Mutating a minibinder against a NifU N-terminal domain protein

The target is a NIF system FeS cluster assembly NifU N-terminal domain-containing protein from candidate-phylum bacteria.

Target sequence: MNNTLYQEELLEHFKYPRNKKAIANPSFESNLDNPSCGDKVQIQGIITNNVITDLGFSGSGCVISQAAASMLTNHCIGKTVDEVMNLTKDDIFALVGIKLGPTRTKCALLSLQVLQEGLAQQRIKKNT

Starting binder: DEEERAIRRFRRILRNSSKDEALKELIRLGKRFRGDMFDYFRTLYEIYTGIDIEEEEFYAMLQ

All structures here are computer models, and all binding outcomes are predicted from them rather than measured.

Q: What does D39→F, in the binder's third helix, do to the starting design?

A: The mutant ranks worse. A small acid becomes a large aromatic group, but neither design docks convincingly, so no contact can be blamed.

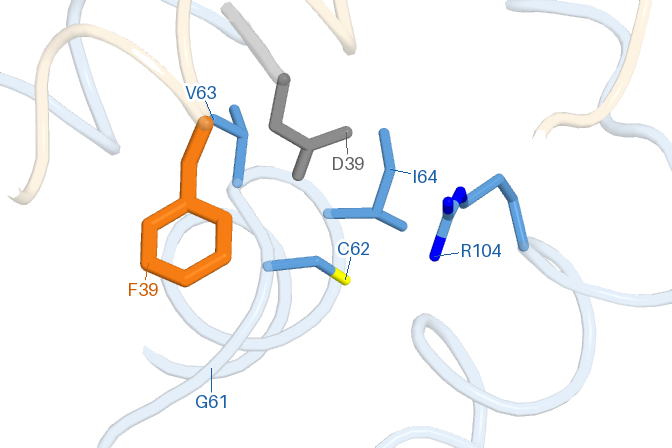
D39→F near target V63, I64 and R104, with the old side chain gray, the new one orange and target residues blue. Throughout, dashed lines are the polar contacts of just the one model drawn; the text goes by what most predictions agree on, which may be fewer bonds.

Q: How does R11→Y, in the binder's first helix, fare?

A: Predicted affinity falls. Tyrosine gives up arginine's charge and flexibility, though with both placements uncertain, the cause is unknown.

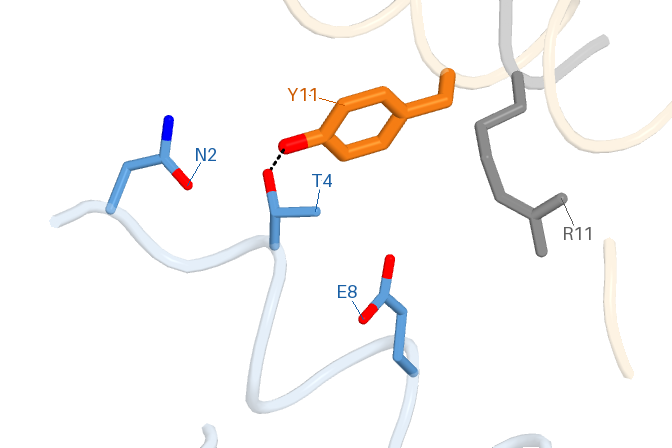
R11→Y with target N2, T4 and E8.

Q: What about D39→N?

A: It is predicted to bind more weakly than the start. Asparagine keeps roughly the shape of aspartate without its charge. Since phenylalanine also ranks lower, the charge may matter, but no reliable pose confirms this.

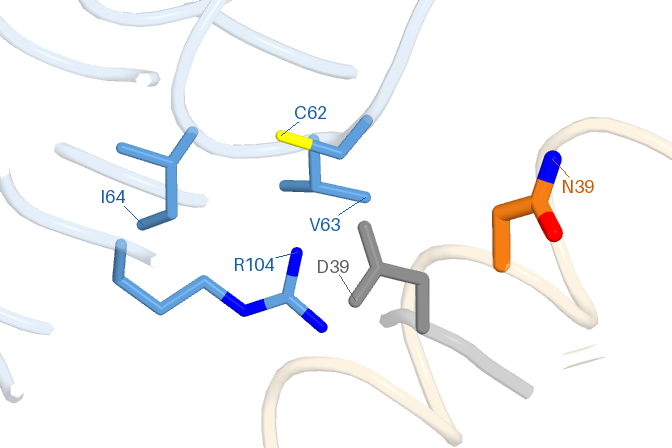
D39→N with target V63, I64 and R104.

Q: What follows from M37→L in the third helix?

A: This mutant ranks worse. Leucine is hydrophobic like methionine, but branched and less flexible. The models leave the docking unresolved and the drop unexplained.

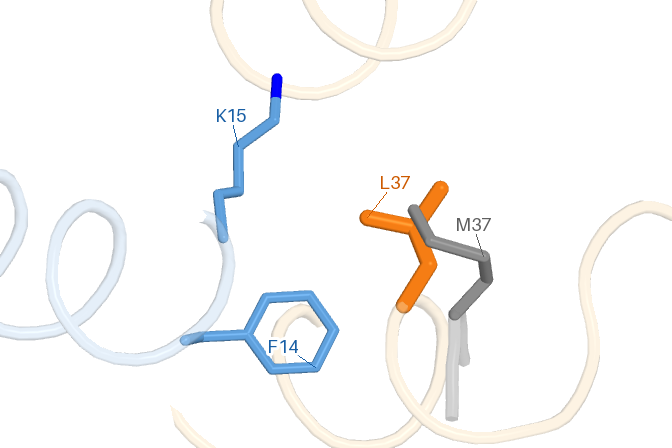
M37→L with target F14 and K15.

Q: What happens when the third helix takes D36→R, L44→M and Y48→F together?

A: Predicted affinity is about unchanged, and the start remains the best design so far. Reversing a charge, swapping a hydrophobic residue and removing a hydroxyl yield no settled pose. Their individual effects could be small or could cancel.

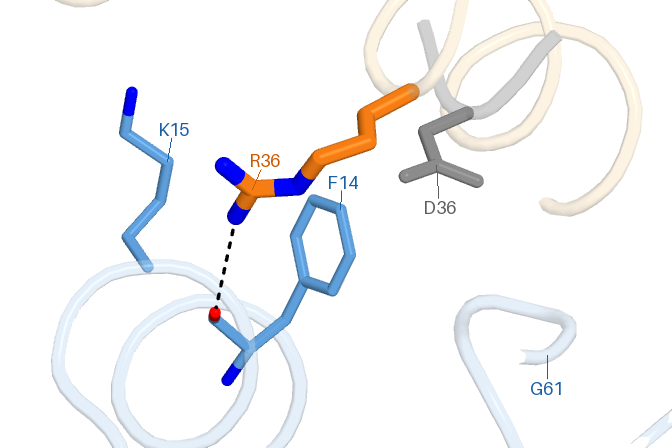
D36→R with target F14, K15 and G61.

Q: How does R11→W combined with D39→S compare?

A: The pair ranks below the start. Both positions lose their charge, as in the earlier single mutants, but the placement is still uncertain and neither mutation can be singled out.

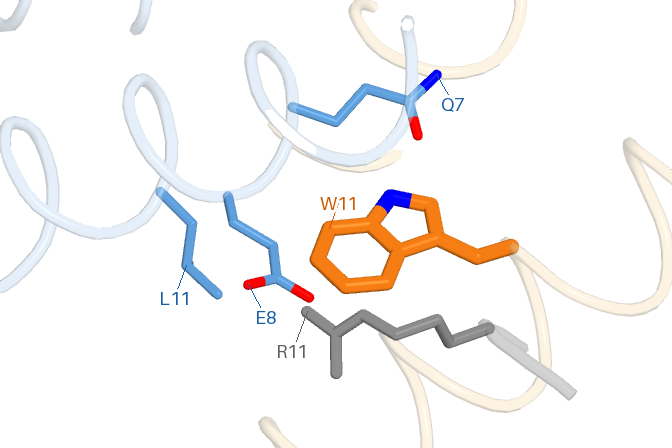
R11→W with target Q7, E8 and L11.

Q: What do D36→N and T43→V do in the third helix?

A: The mutant is predicted to bind more tightly and becomes the best design so far. A credible pose appears, in which binder N36 rests on target F14 and hydrogen-bonds to the backbone of G61, while binder V43 sits against target L11 and I64. Valine replaces threonine's hydroxyl with a methyl, which plausibly suits those nonpolar neighbors, and the uncharged asparagine may be easier to bury than aspartate. Either or both could account for the gain.

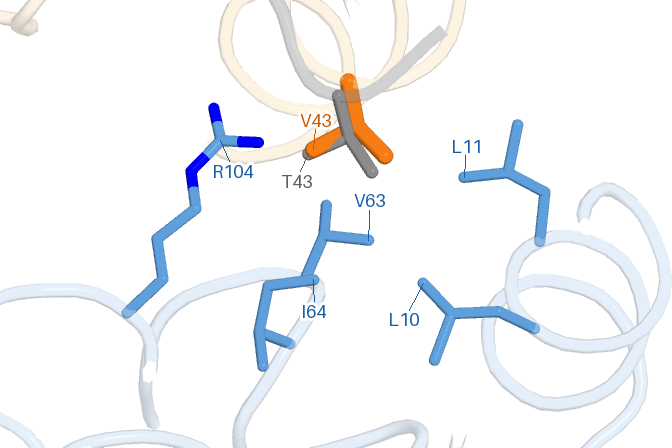
T43→V with target L11, V63 and I64.

Q: On this new background, what is the effect of E4→N with E46→D?

A: Predicted affinity falls sharply. Binder E4, in the first helix, had a salt bridge to target K15 and a hydrogen bond to Y16. Binder E46, in the third, had a salt bridge to target R104. Both replacements are shorter and one is uncharged, so they may fail to hold those partners, but the mutant cannot be placed reliably enough to tell.

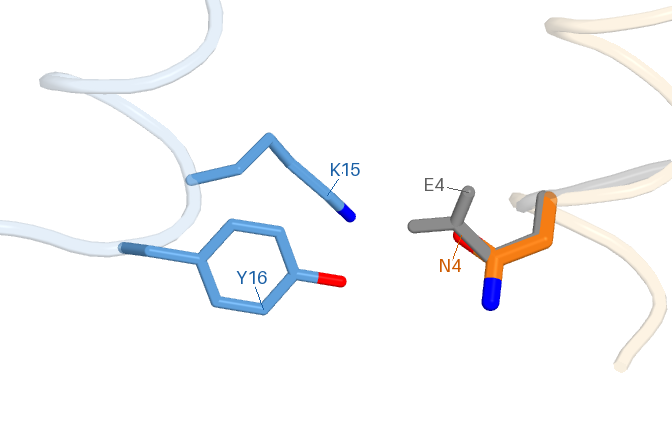
E4→N with target K15 and Y16, the mutant laid onto the earlier pose.

Q: What about M37→I, Y48→H and the loop mutation E54→K?

A: The mutant ranks worse, and its docking becomes uncertain. Binder Y48 had leaned on and hydrogen-bonded to target E8, whereas M37 only grazed target K15 and E54 had no lasting partner. The shorter histidine is a reasonable suspect, though it is not tested alone.

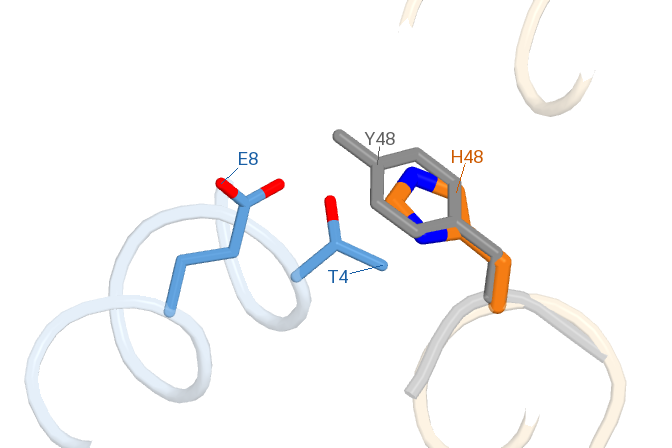
Y48→H with target T4 and E8, the mutant laid onto the earlier pose.

Q: What does E46→L do by itself?

A: Predicted affinity rises greatly, and the mutation is carried forward. Position 46 trades its salt bridge with target R104 for hydrophobic contact with I98. Binder I47 also reaches I98, and binder D52 settles against R104. The likely lesson is that this site prefers nonpolar packing, since exposed salt bridges compete with water and often contribute little. The bridge from binder E4 to target K15 also disappears, so it seems dispensable.

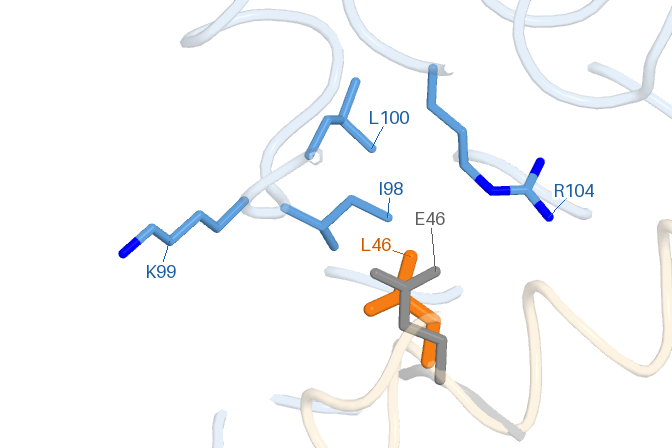
E46→L with target I98, L100 and R104.

Q: How do Y40→R and L44→F fare in the third helix?

A: The mutant is predicted to bind much more weakly, and the binder shifts on the target. Binder Y40 covered target L11, F14 and K15, while R40 finds no consistent partner. Binder F44 touches target L11 and V63, where leucine touched E8 and L11. Putting a charge in place of a ring on a largely hydrophobic surface is probably costly, though the bulkier F44 may also drive the shift.

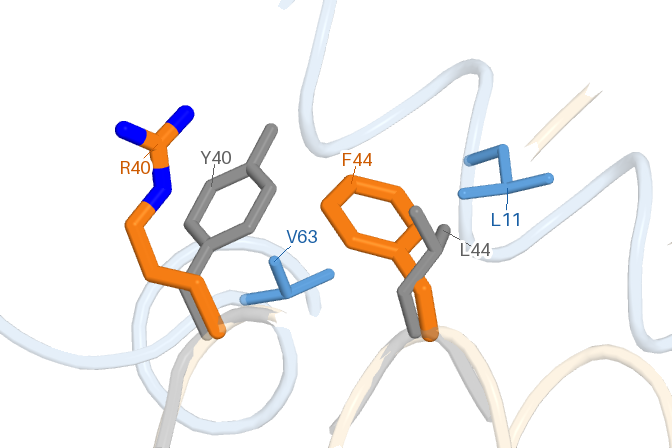
Y40→R and L44→F with target L11 and V63, the old binder laid onto the new pose.

Q: What comes of D1→S at the binder's N-terminus, F10→L in the first helix and L62→V in the fourth?

A: The mutant ranks better, and all three mutations are kept. None of these positions holds a steady contact with the target before or after, and binder N36 loses its hydrogen bond to target G61. The contacts do not explain the gain, which might come from the binder's own fold.

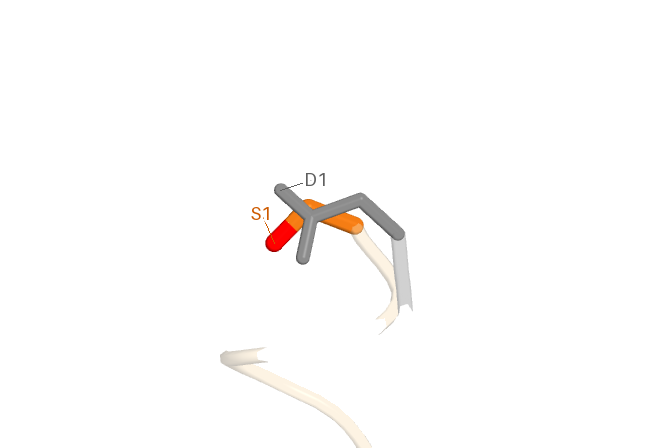
D1→S, with no target residue close enough to draw.

Q: What happens with L44→A alone?

A: Predicted affinity falls. Leucine lay against target E8 and L11, but alanine only brushes L11. Binder I47 and Y48 also lose packing against target E8, and the return of the N36 hydrogen bond does not compensate. Leucine's bulk apparently fills this part of the interface and supports its neighbors.

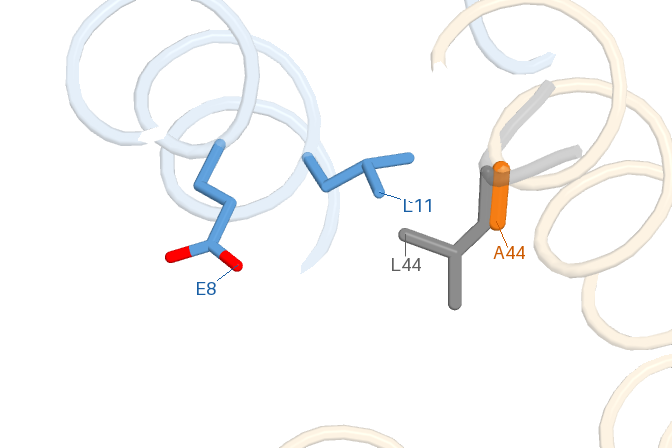
L44→A with target E8 and L11.

Q: And F38→A, in the same helix?

A: It is predicted to bind more tightly and becomes the best design so far. Neither side chain engages the target, so the effect is presumably indirect, perhaps letting the helix settle differently. Binder N36 regains its hydrogen bond to target G61, Y48 meets target Q7, and D52 hydrogen-bonds to the backbone of target G101. Some contacts are lost, including binder E3's salt bridge to target K15.

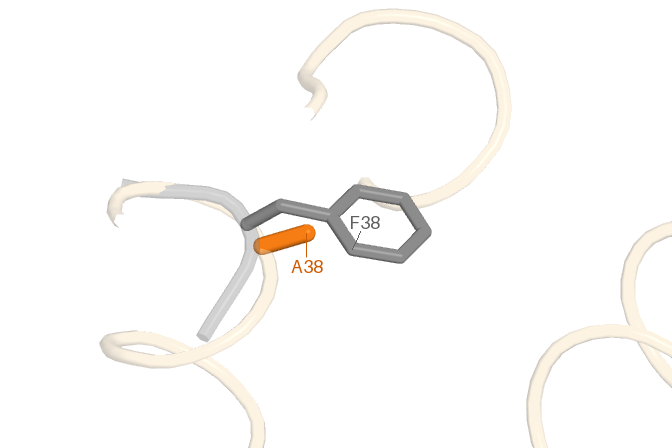
F38→A, with no target residue close enough to draw.

Q: What is the result of D39→S with L44→H?

A: The mutant ranks far worse and has no dependable pose. Binder D39 had packed against target V63, hydrogen-bonded to its backbone and formed a salt bridge with R104. Serine cannot supply the charge, and histidine brings polarity to where L44 met target L11. Both could hurt, and a need for the acid would fit every earlier mutant at position 39.

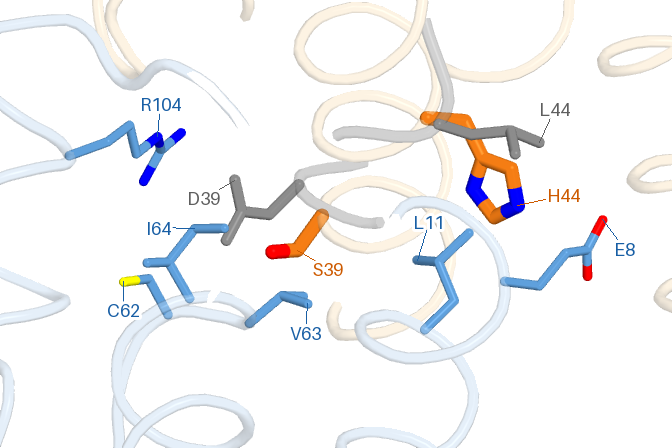
D39→S and L44→H with target E8, L11, V63 and R104.

Q: How does Y40→S with I47→V compare?

A: Predicted affinity drops steeply. Binder S40 only skims target L11, F14 and V63, where tyrosine packed against L11 and F14. Binder V47 keeps contact with target Q7 and adds a backbone hydrogen bond to it, but loses isoleucine's reach to L11 and I98. Both mutations shrink the hydrophobic contact, which probably explains the loss, though their shares are unknown.

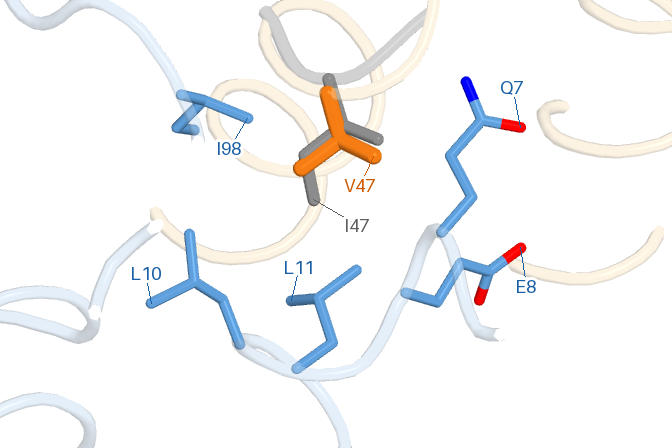
I47→V with target Q7, L11 and I98.

Q: What do L46→A and the fourth-helix mutation Y59→R do?

A: The mutant is predicted to bind far more weakly, and its placement becomes unclear. Alanine is likely too short to reach target I98 as leucine did, consistent with the earlier gain from E46→L. Binder Y59 had no stable target contact, but replacing it could still disturb the fold.

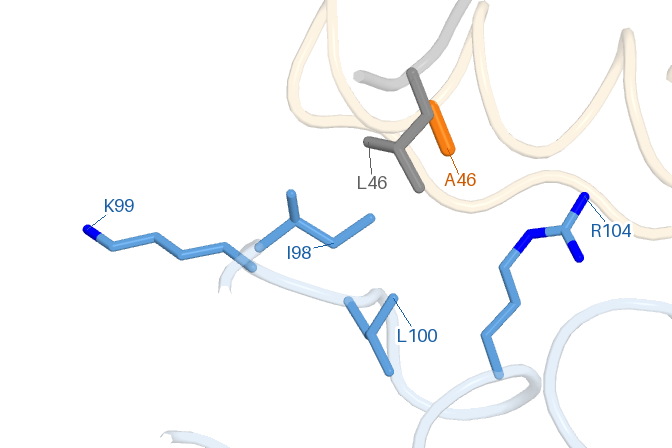
L46→A with target I98, L100 and R104, the mutant laid onto the earlier pose.

The best design overall carries D1→S, F10→L, D36→N, F38→A, T43→V, E46→L and L62→V. It ranks far better than the start and has a confidently predicted interface.

Final binder: SEEERAIRRLRRILRNSSKDEALKELIRLGKRFRGNMADYFRVLYLIYTGIDIEEEEFYAMVQ

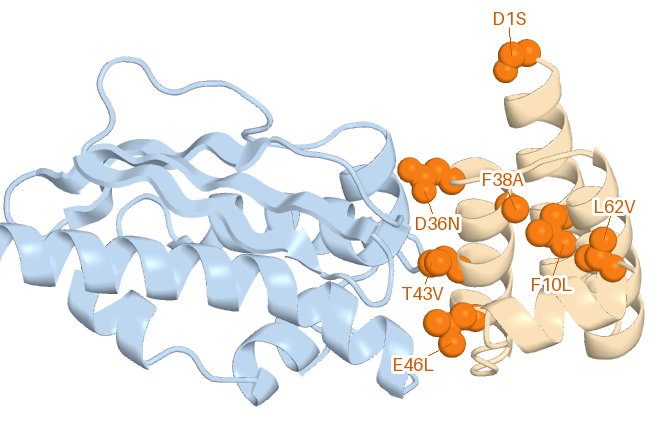
The final complex, with the target pale blue, the binder pale orange and side chains that differ from the start as orange spheres.

The predictions favor a third helix that lays hydrophobic side chains across target L11, F14, V63, I64 and I98. On the binder, that means an aromatic ring at 40, valine at 43, leucine at 44 and 46, and isoleucine at 47. The evidence is most direct at 44 and 46, where single mutants isolate the effect.

Around that core, the models favor polar groups with specific partners. Binder N36 bonds to the target backbone at G61, and D39 to the backbone at V63. Binder D39 and D52 pair with target R104, while R11 and Y48 engage target E8 and E54 hydrogen-bonds to target T103. Away from the interface, the smaller alanine is preferred to phenylalanine at binder position 38.

The predictions argue against shrinking the hydrophobic core residues, placing a charge at binder position 40 or 46, or removing the charge at 11 or 39, although several of these warnings rest on combined mutations or uncertain poses.